# Nanobody design against a Nitrospirales HEAT repeat domain-containing protein

Target sequence: MYIKTDPKNSEGSSRTLLFHQDPDIRLDAALQLGGDTNRIADQRLALEALTTALEDPCSTVQEAVLQSLMRMSVKNG

Starting nanobody (both chains numbered sequentially): QVQLVESGGGLVQPGGSLRLSCAASGFTLSNYDTGWYRQAPGKQRELVARFLASTLAMYADSVKGRFTISGDNAKNTVYLQMNSLKPEDTAVYYCNAVRVDLGGGIRYYSYWGQGTQVTVSS

Co-folded model of the target and the binder:
Amino acid sequence: MYIKTDPKNSEGSSRTLLFHQDPDIRLDAALQLGGDTNRIADQRLALEALTTALEDPCSTVQEAVLQSLMRMSVKNG
Amino acid sequence: QVQLVESGGGLVQPGGSLRLSCAASGFTLSNYDTGWYRQAPGKQRELVARFLASTLAMYADSVKGRFTISGDNAKNTVYLQMNSLKPEDTAVYYCNAVRVDLGGGIRYYSYWGQGTQVTVSS
Repeated sequence: MYIKTDPKNSEGSSRTLLFHQDPDIRLDAALQLGGDTNRIADQRLALEALTTALEDPCSTVQEAVLQSLMRMSVKNG
Repeated sequence: QVQLVESGGGLVQPGGSLRLSCAASGFTLSNYDTGWYRQAPGKQRELVARFLASTLAMYADSVKGRFTISGDNAKNTVYLQMNSLKPEDTAVYYCNAVRVDLGGGIRYYSYWGQGTQVTVSS
């Protein structure tokens, strides 16, 4: 049985959020990171990527990032 | 006082190397997600390298294989080793540290250094 060590879903979206040139694509990645996952490793990576992306130069991306952080905050308590 | 201070920038020829340092005071850097950004004149600030606490490092494609982010927790410092420098690497380089706490609401912390100029020119 495989241990869940595949951060691929969150890693792909995290890379896109942090580095993609197109802000619309970064926005979609931010929303994906906030809408996901029951894997603890993916949740931690998503949180760290979203936290980093609060410094995104595009305000609409920042707003999407904040929305995803708020969704994660409600689930955690 | 909370502060990040970058150092190590300068003028270098193409193909050369520089090592940037970012020293934190007033807080423990290893509790934060840290990274390096750069901004060239007339361009938006872009992320260059990011240290994520649960994984190693992520890099912009333009610097992958040439730049390495690292840290020294005992010195409360993060580094960017820049090798094989190109003229397009010319920019002001900024260190950033961020943290989000979700307990009892969202608390966001973000600190920036003043920047250090890197110029790659013959």

All structures and binding outcomes here are computed predictions, not measurements.

## Step 1

Q: What do Asn96Tyr and Val98Lys do to the starting nanobody?

A: The variant ranks worse. In CDR3, Val98 lay against target Thr51 and Glu55, and Asn96 grazed Glu55. Larger side chains may crowd this spot, but the variant cannot be placed reliably, so the cause is uncertain.

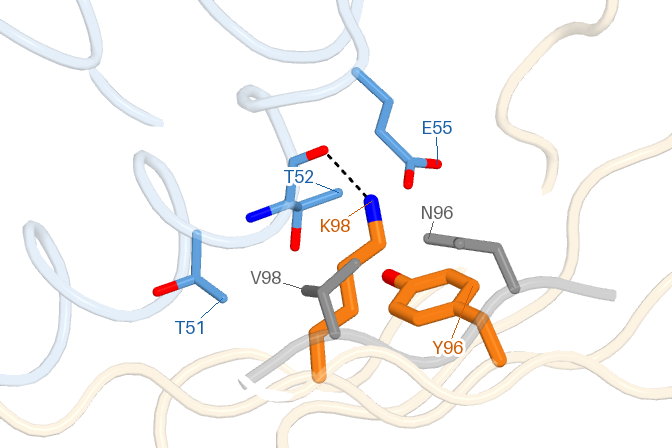
Val98Lys and Asn96Tyr near target Thr51, Thr52 and Glu55, with old side chains gray, new ones orange and target residues blue. In every panel, a dashed line is a polar contact in that particular model; the discussion ignores those that don't recur across predictions.

## Step 2

Q: How do Arg50Asn, Val98Met, Val100Leu and Ser110Asp fare together?

A: They rank far worse, with no dependable pose. Arg50 hydrogen-bonded to target Thr52, both valines touched target Thr51, and Ser110 hydrogen-bonded to target Glu55. Aspartate could repel that glutamate, though no mutation is isolated.

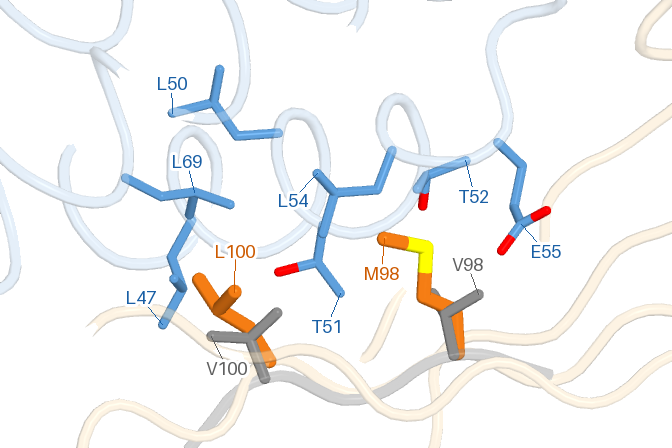
Val100Leu and Val98Met, overlaid on the earlier pose, near target Thr51 and Glu55.

## Step 3

Q: What about Leu52Thr, Thr55Val, Met58Glu and Tyr108Trp?

A: This set is far inferior by the score, and its placement is uncertain. Thr55 had no stable contact, but Leu52 met target Leu45 and Glu48, Met58 reached target Phe19, and Tyr108 hydrogen-bonded to target Glu55. Making nonpolar contacts polar may contribute.

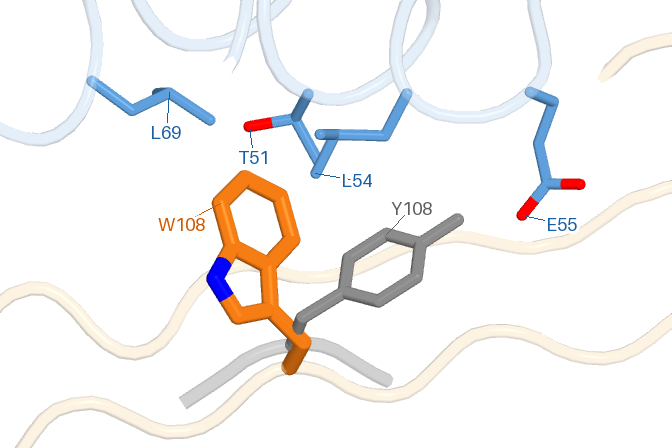
Tyr108Trp, overlaid on the earlier pose, near target Leu54 and Glu55.

## Step 4

Q: What does Met58Leu do in CDR2?

A: Predicted affinity is about unchanged, so the starting design stays. Leucine gives up target Glu11 but keeps Ser14, Arg15 and Phe19, suggesting that methionine's extra reach matters little.

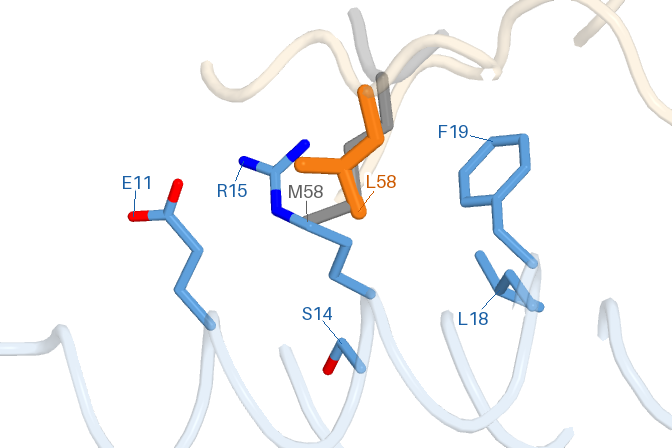
Met58Leu near target Glu11, Ser14, Arg15 and Phe19.

## Step 5

Q: How does Val98His compare?

A: It ranks about level and is not kept. Histidine still touches target Thr51 and trades target Glu55 for Thr52, apparently an even exchange.

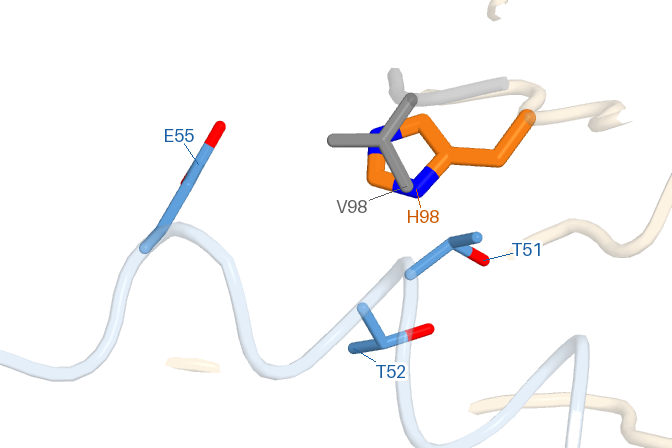
Val98His near target Thr51, Thr52 and Glu55.

## Step 6

Q: What follows from Thr55Ser and Tyr59Met in CDR2?

A: The pair is computed to be neutral and is set aside. Binder position 55 remains without a lasting contact. Tyr59 brushed target Arg15 and Phe19, while Met59 hydrogen-bonds to Arg15 through its backbone, which needs no particular side chain.

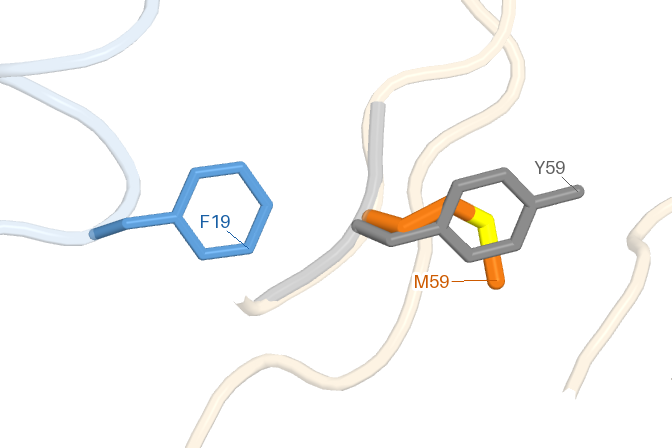
Tyr59Met near target Phe19.

## Step 7

Q: How do Tyr59Arg and Leu102Val fare?

A: They are expected to reduce affinity. Arg59 makes the same backbone bond to target Arg15, but the shorter Val102 loses leucine's contacts with target Leu47 and Ser73. Binder Asp33 also slips off target Glu48. Lost reach in CDR3 is one plausible cause.

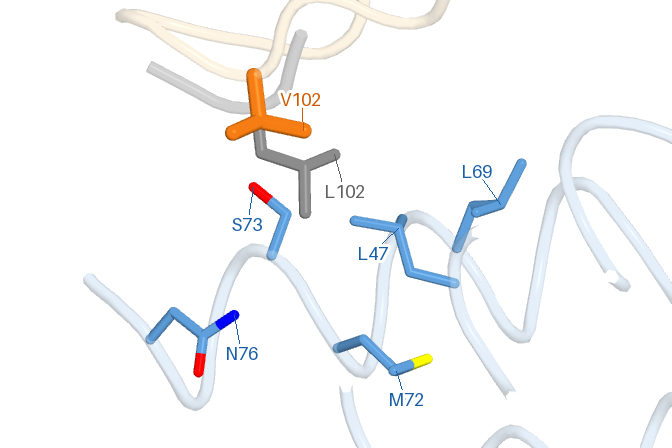
Leu102Val near target Leu47 and Ser73.

## Step 8

Q: What does Asp33Asn do in CDR1?

A: It is expected to enhance affinity, and this becomes the best design so far. Aspartate held a negative charge against target Glu48. The similarly sized, neutral asparagine hydrogen-bonds to Glu48's side chain and backbone and to target Thr52, likely replacing repulsion with attraction.

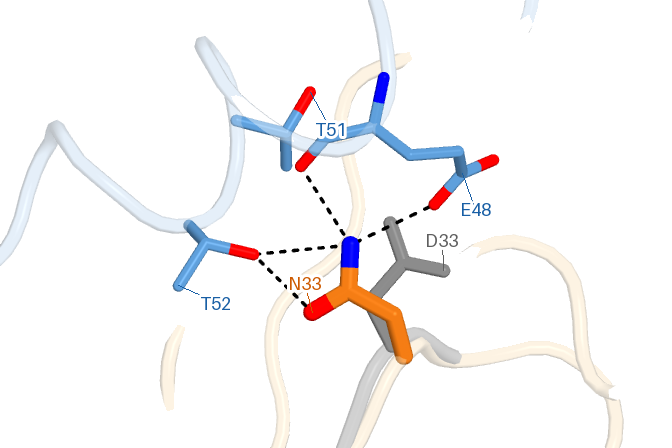
Asp33Asn near target Glu48, Thr51 and Thr52.

## Step 9

Q: How does Met58Leu behave alongside Asn33?

A: It ties with the best design so far and is not adopted. Leucine again lets go of target Glu11. Binder Leu52 gains target Ala49 while Tyr59 loses its backbone bond to target Arg15, changes that may offset each other.

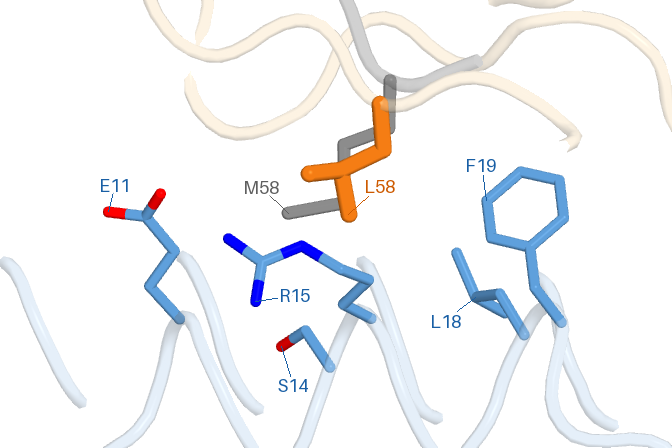
Met58Leu beside target Glu11, Arg15 and Phe19.

## Step 10

Q: What happens with Val98His and Ile106Asn?

A: The combination is computed to be unfavorable. His98 adds target Thr52, while Asn106 exchanges nonpolar contact with target Leu69 and Met70 for a hydrogen bond to Ser73. Binder Tyr108 and Tyr59 also lose hydrogen bonds. That oily patch probably suits isoleucine better.

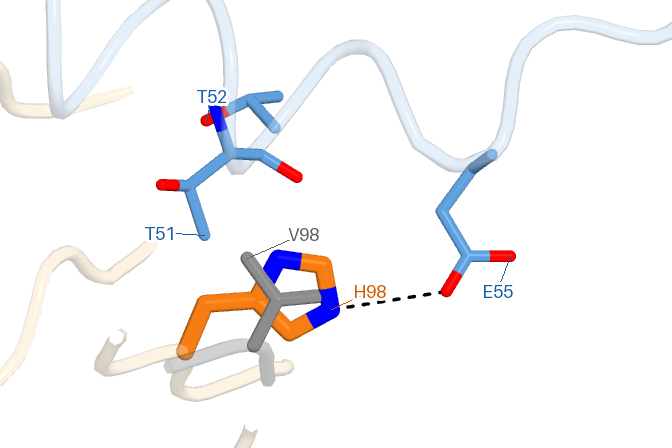
Val98His near target Thr51, Thr52 and Glu55.

## Step 11

Q: What comes of Leu56Phe, Met58Trp, Tyr59His and Ser110Pro?

A: Together they rank worse. Phe56 loses leucine's contact with target Leu45, which Trp58 now reaches, and His59 keeps the backbone bond to target Arg15. Proline has no hydroxyl to continue Ser110's hydrogen bond to target Glu55, a possible cost.

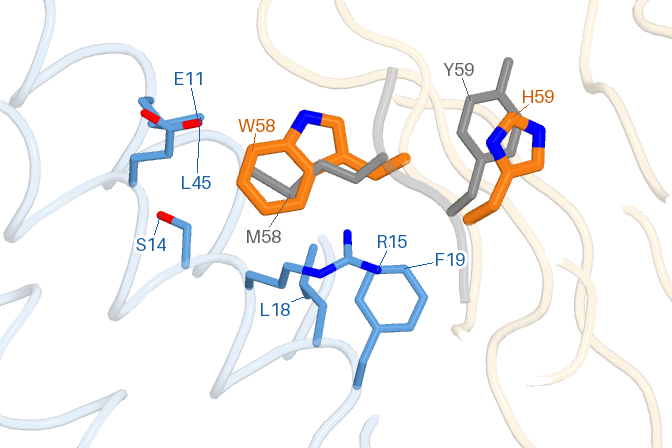
Met58Trp and Tyr59His near target Arg15, Phe19 and Leu45.

## Step 12

Q: How do Met58Ile and Leu102Gln compare?

A: They are inferior by the score. Of methionine's target partners, Ile58 retains only Phe19. Polar Gln102 merely skims target Leu47 and Ser73, where leucine rested firmly. Either loss could matter.

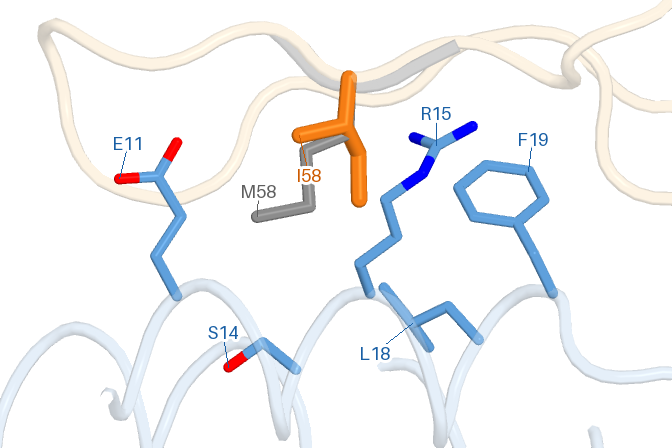
Met58Ile near target Ser14, Arg15 and Phe19.

## Step 13

Q: What does Val98His do as the only addition to Asn33?

A: Expected affinity hardly moves, and valine stays. Histidine gains a hydrogen bond to target Thr51, perhaps offset as binder Tyr108 loses its bond to target Glu55 and Ile106 leaves target Met70. This tie points toward Ile106Asn, or the pairing, as the cost in step 10.

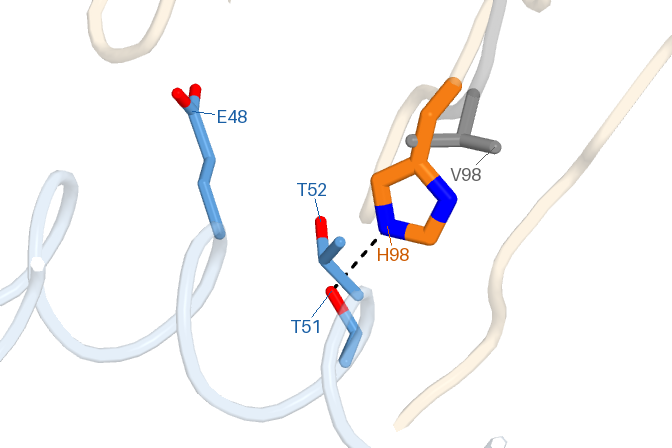
Val98His near target Glu48, Thr51 and Thr52, with the old binder overlaid on the new pose.

## Step 14

Q: What about Arg50Asn, Ala53Arg, Asn96Val and Tyr108Phe?

A: The variant ranks about the same and is not carried forward. Arg53 forms a salt bridge with target Glu48, but Asn50 loosens contact with target Thr52 and Phe108 cannot hydrogen-bond to target Glu55. Val96, like asparagine, only grazes Glu55. Gains and losses seem to balance.

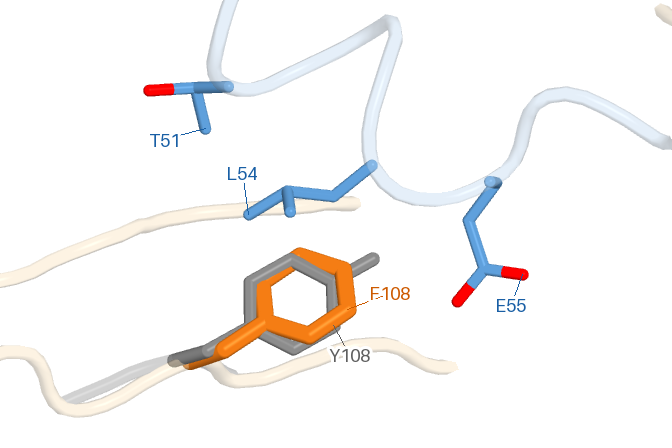
Tyr108Phe near target Thr51, Leu54 and Glu55.

## Step 15

Q: How do Met58Leu and Val100Ala fare together?

A: They are computed to be favorable, and both join the best design so far. Leu58 keeps target Ser14, Arg15 and Phe19, and the smaller Ala100 still touches target Thr51. Met58Leu alone was neutral, which implicates Val100Ala or the pairing, but the contacts offer no clear explanation.

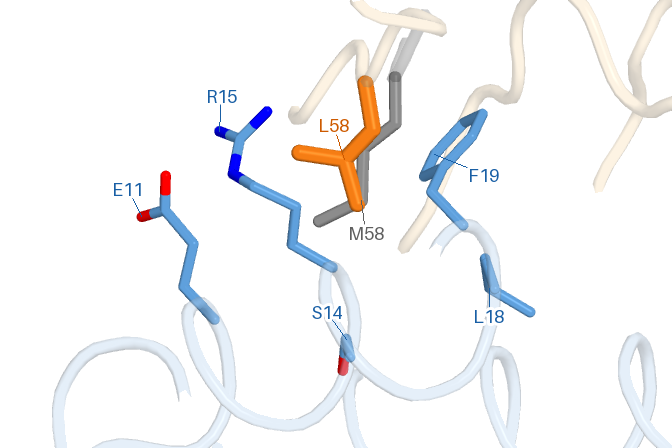
Met58Leu near target Ser14, Arg15 and Phe19.

## Step 16

Q: What does Val98His do with Leu58 and Ala100 in place?

A: Here it is expected to reduce affinity. Valine sat against target Thr51, whereas histidine only brushes Thr51 and Thr52. Binder Tyr108 and Ser110 both lose hydrogen bonds to target Glu55. Unlike in step 13, histidine forms no bond that might compensate.

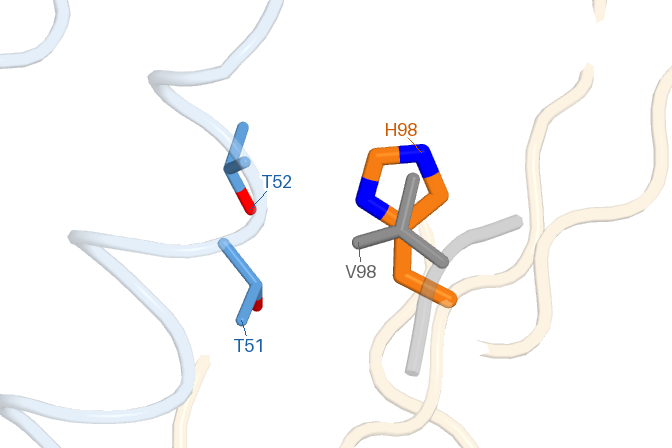
Val98His near target Thr51 and Thr52.

## Step 17

Q: What is the effect of Ala53Pro in CDR2?

A: It ranks far worse. Alanine touched target Arg44 and made a backbone hydrogen bond to target Glu48. Proline, lacking a backbone NH, only leans on Glu48, and binder Asn33 loses its bond to target Thr52. These unreplaced bonds may explain the drop.

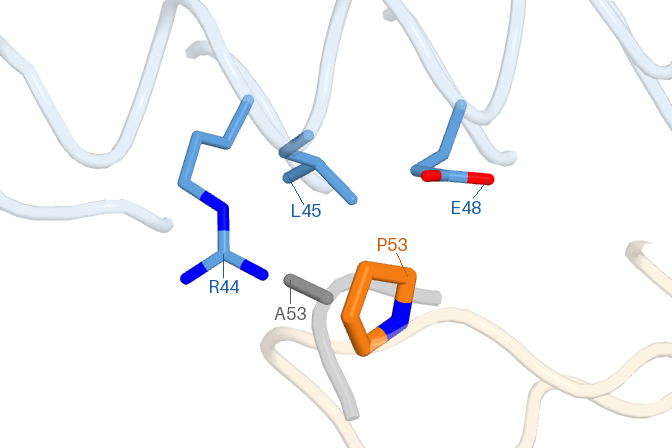
Ala53Pro near target Arg44, Leu45 and Glu48.

## Step 18

Q: What happens when Ala53Pro comes with Leu56Gly, Val98Ile and Tyr108Arg?

A: The set is superior by the score and becomes the best design so far. Arg108 replaces tyrosine's hydrogen bond to target Glu55 with a salt bridge and bonds to the backbone of target Leu54. Ile98 touches Leu54 as well as target Thr51.

Pro53 again lacks the bond to target Glu48, but binder Ser54 now bonds there through both backbone and side chain. Gly56 gives up target Glu11 and Leu45, and its flexibility may let the loop accommodate proline. No single mutation can be credited.

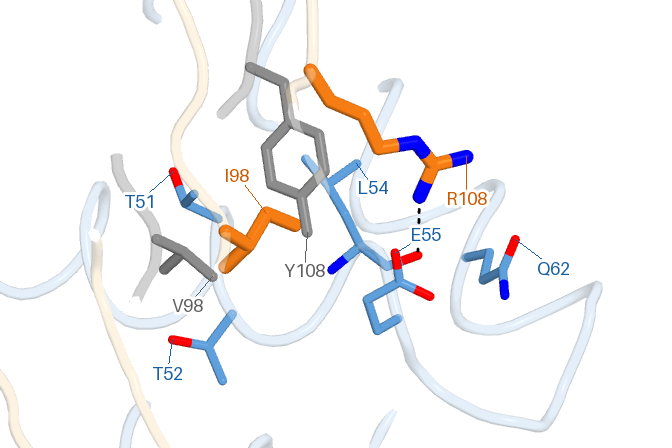
Tyr108Arg and Val98Ile near target Thr51, Leu54 and Glu55.

## Step 19

Q: How does Leu58Tyr compare?

A: It is computed to be unfavorable, so leucine stays. Both residues rest against target Phe19, and the contacts do not explain the difference.

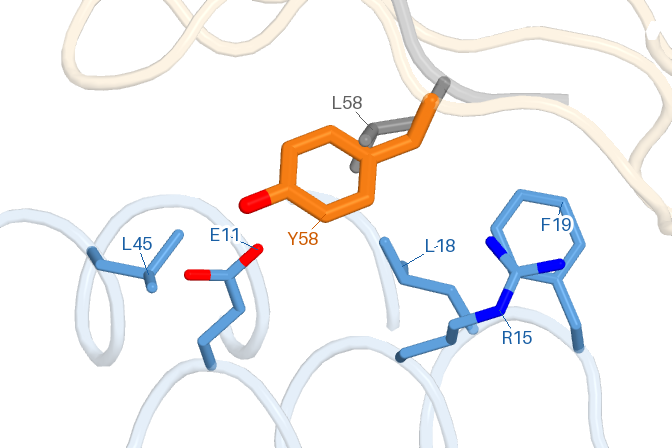
Leu58Tyr near target Arg15, Leu18 and Phe19.

## What the predictions favor

The best design overall comes from step 18 and ranks far better than the start, with a confidently predicted interface. It carries Asp33Asn, Ala53Pro, Leu56Gly, Met58Leu, Val98Ile, Val100Ala and Tyr108Arg.

Final sequence: QVQLVESGGGLVQPGGSLRLSCAASGFTLSNYNTGWYRQAPGKQRELVARFLPSTGALYADSVKGRFTISGDNAKNTVYLQMNSLKPEDTAVYYCNAIRADLGGGIRRYSYWGQGTQVTVSS

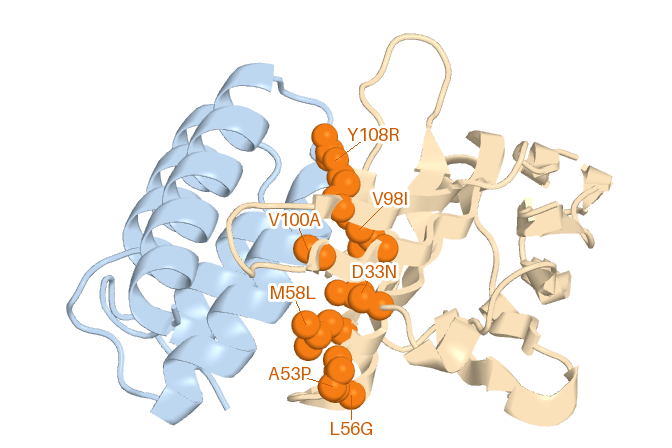
The final complex, with the target pale blue, the binder pale orange and side chains that differ from the start as orange spheres.

The predictions favor hydrogen-bond donors or positive charge facing the target's glutamates. Binder Asn33 and Ser54 serve Glu48, while Arg108, Ser110 and Trp112 serve Glu55. Removing the negative charge at binder position 33 is the clearest single gain.

Elsewhere they favor aliphatic side chains: binder Leu47 and Leu58 against target Phe19, Ile98 against target Thr51 and Leu54, Leu102 against target Leu47, and Ile106 against target Leu66, Leu69 and Met70. Small alanine suits binder position 100, at least alongside Leu58.

They disfavor acidic residues beside the target's glutamates, tyrosine at binder position 58, and proline at 53 without accompanying changes. Histidine at 98 never helps. Shorter or polar residues at 102 and a polar one at 106 also look unfavorable, though these appear only in combinations.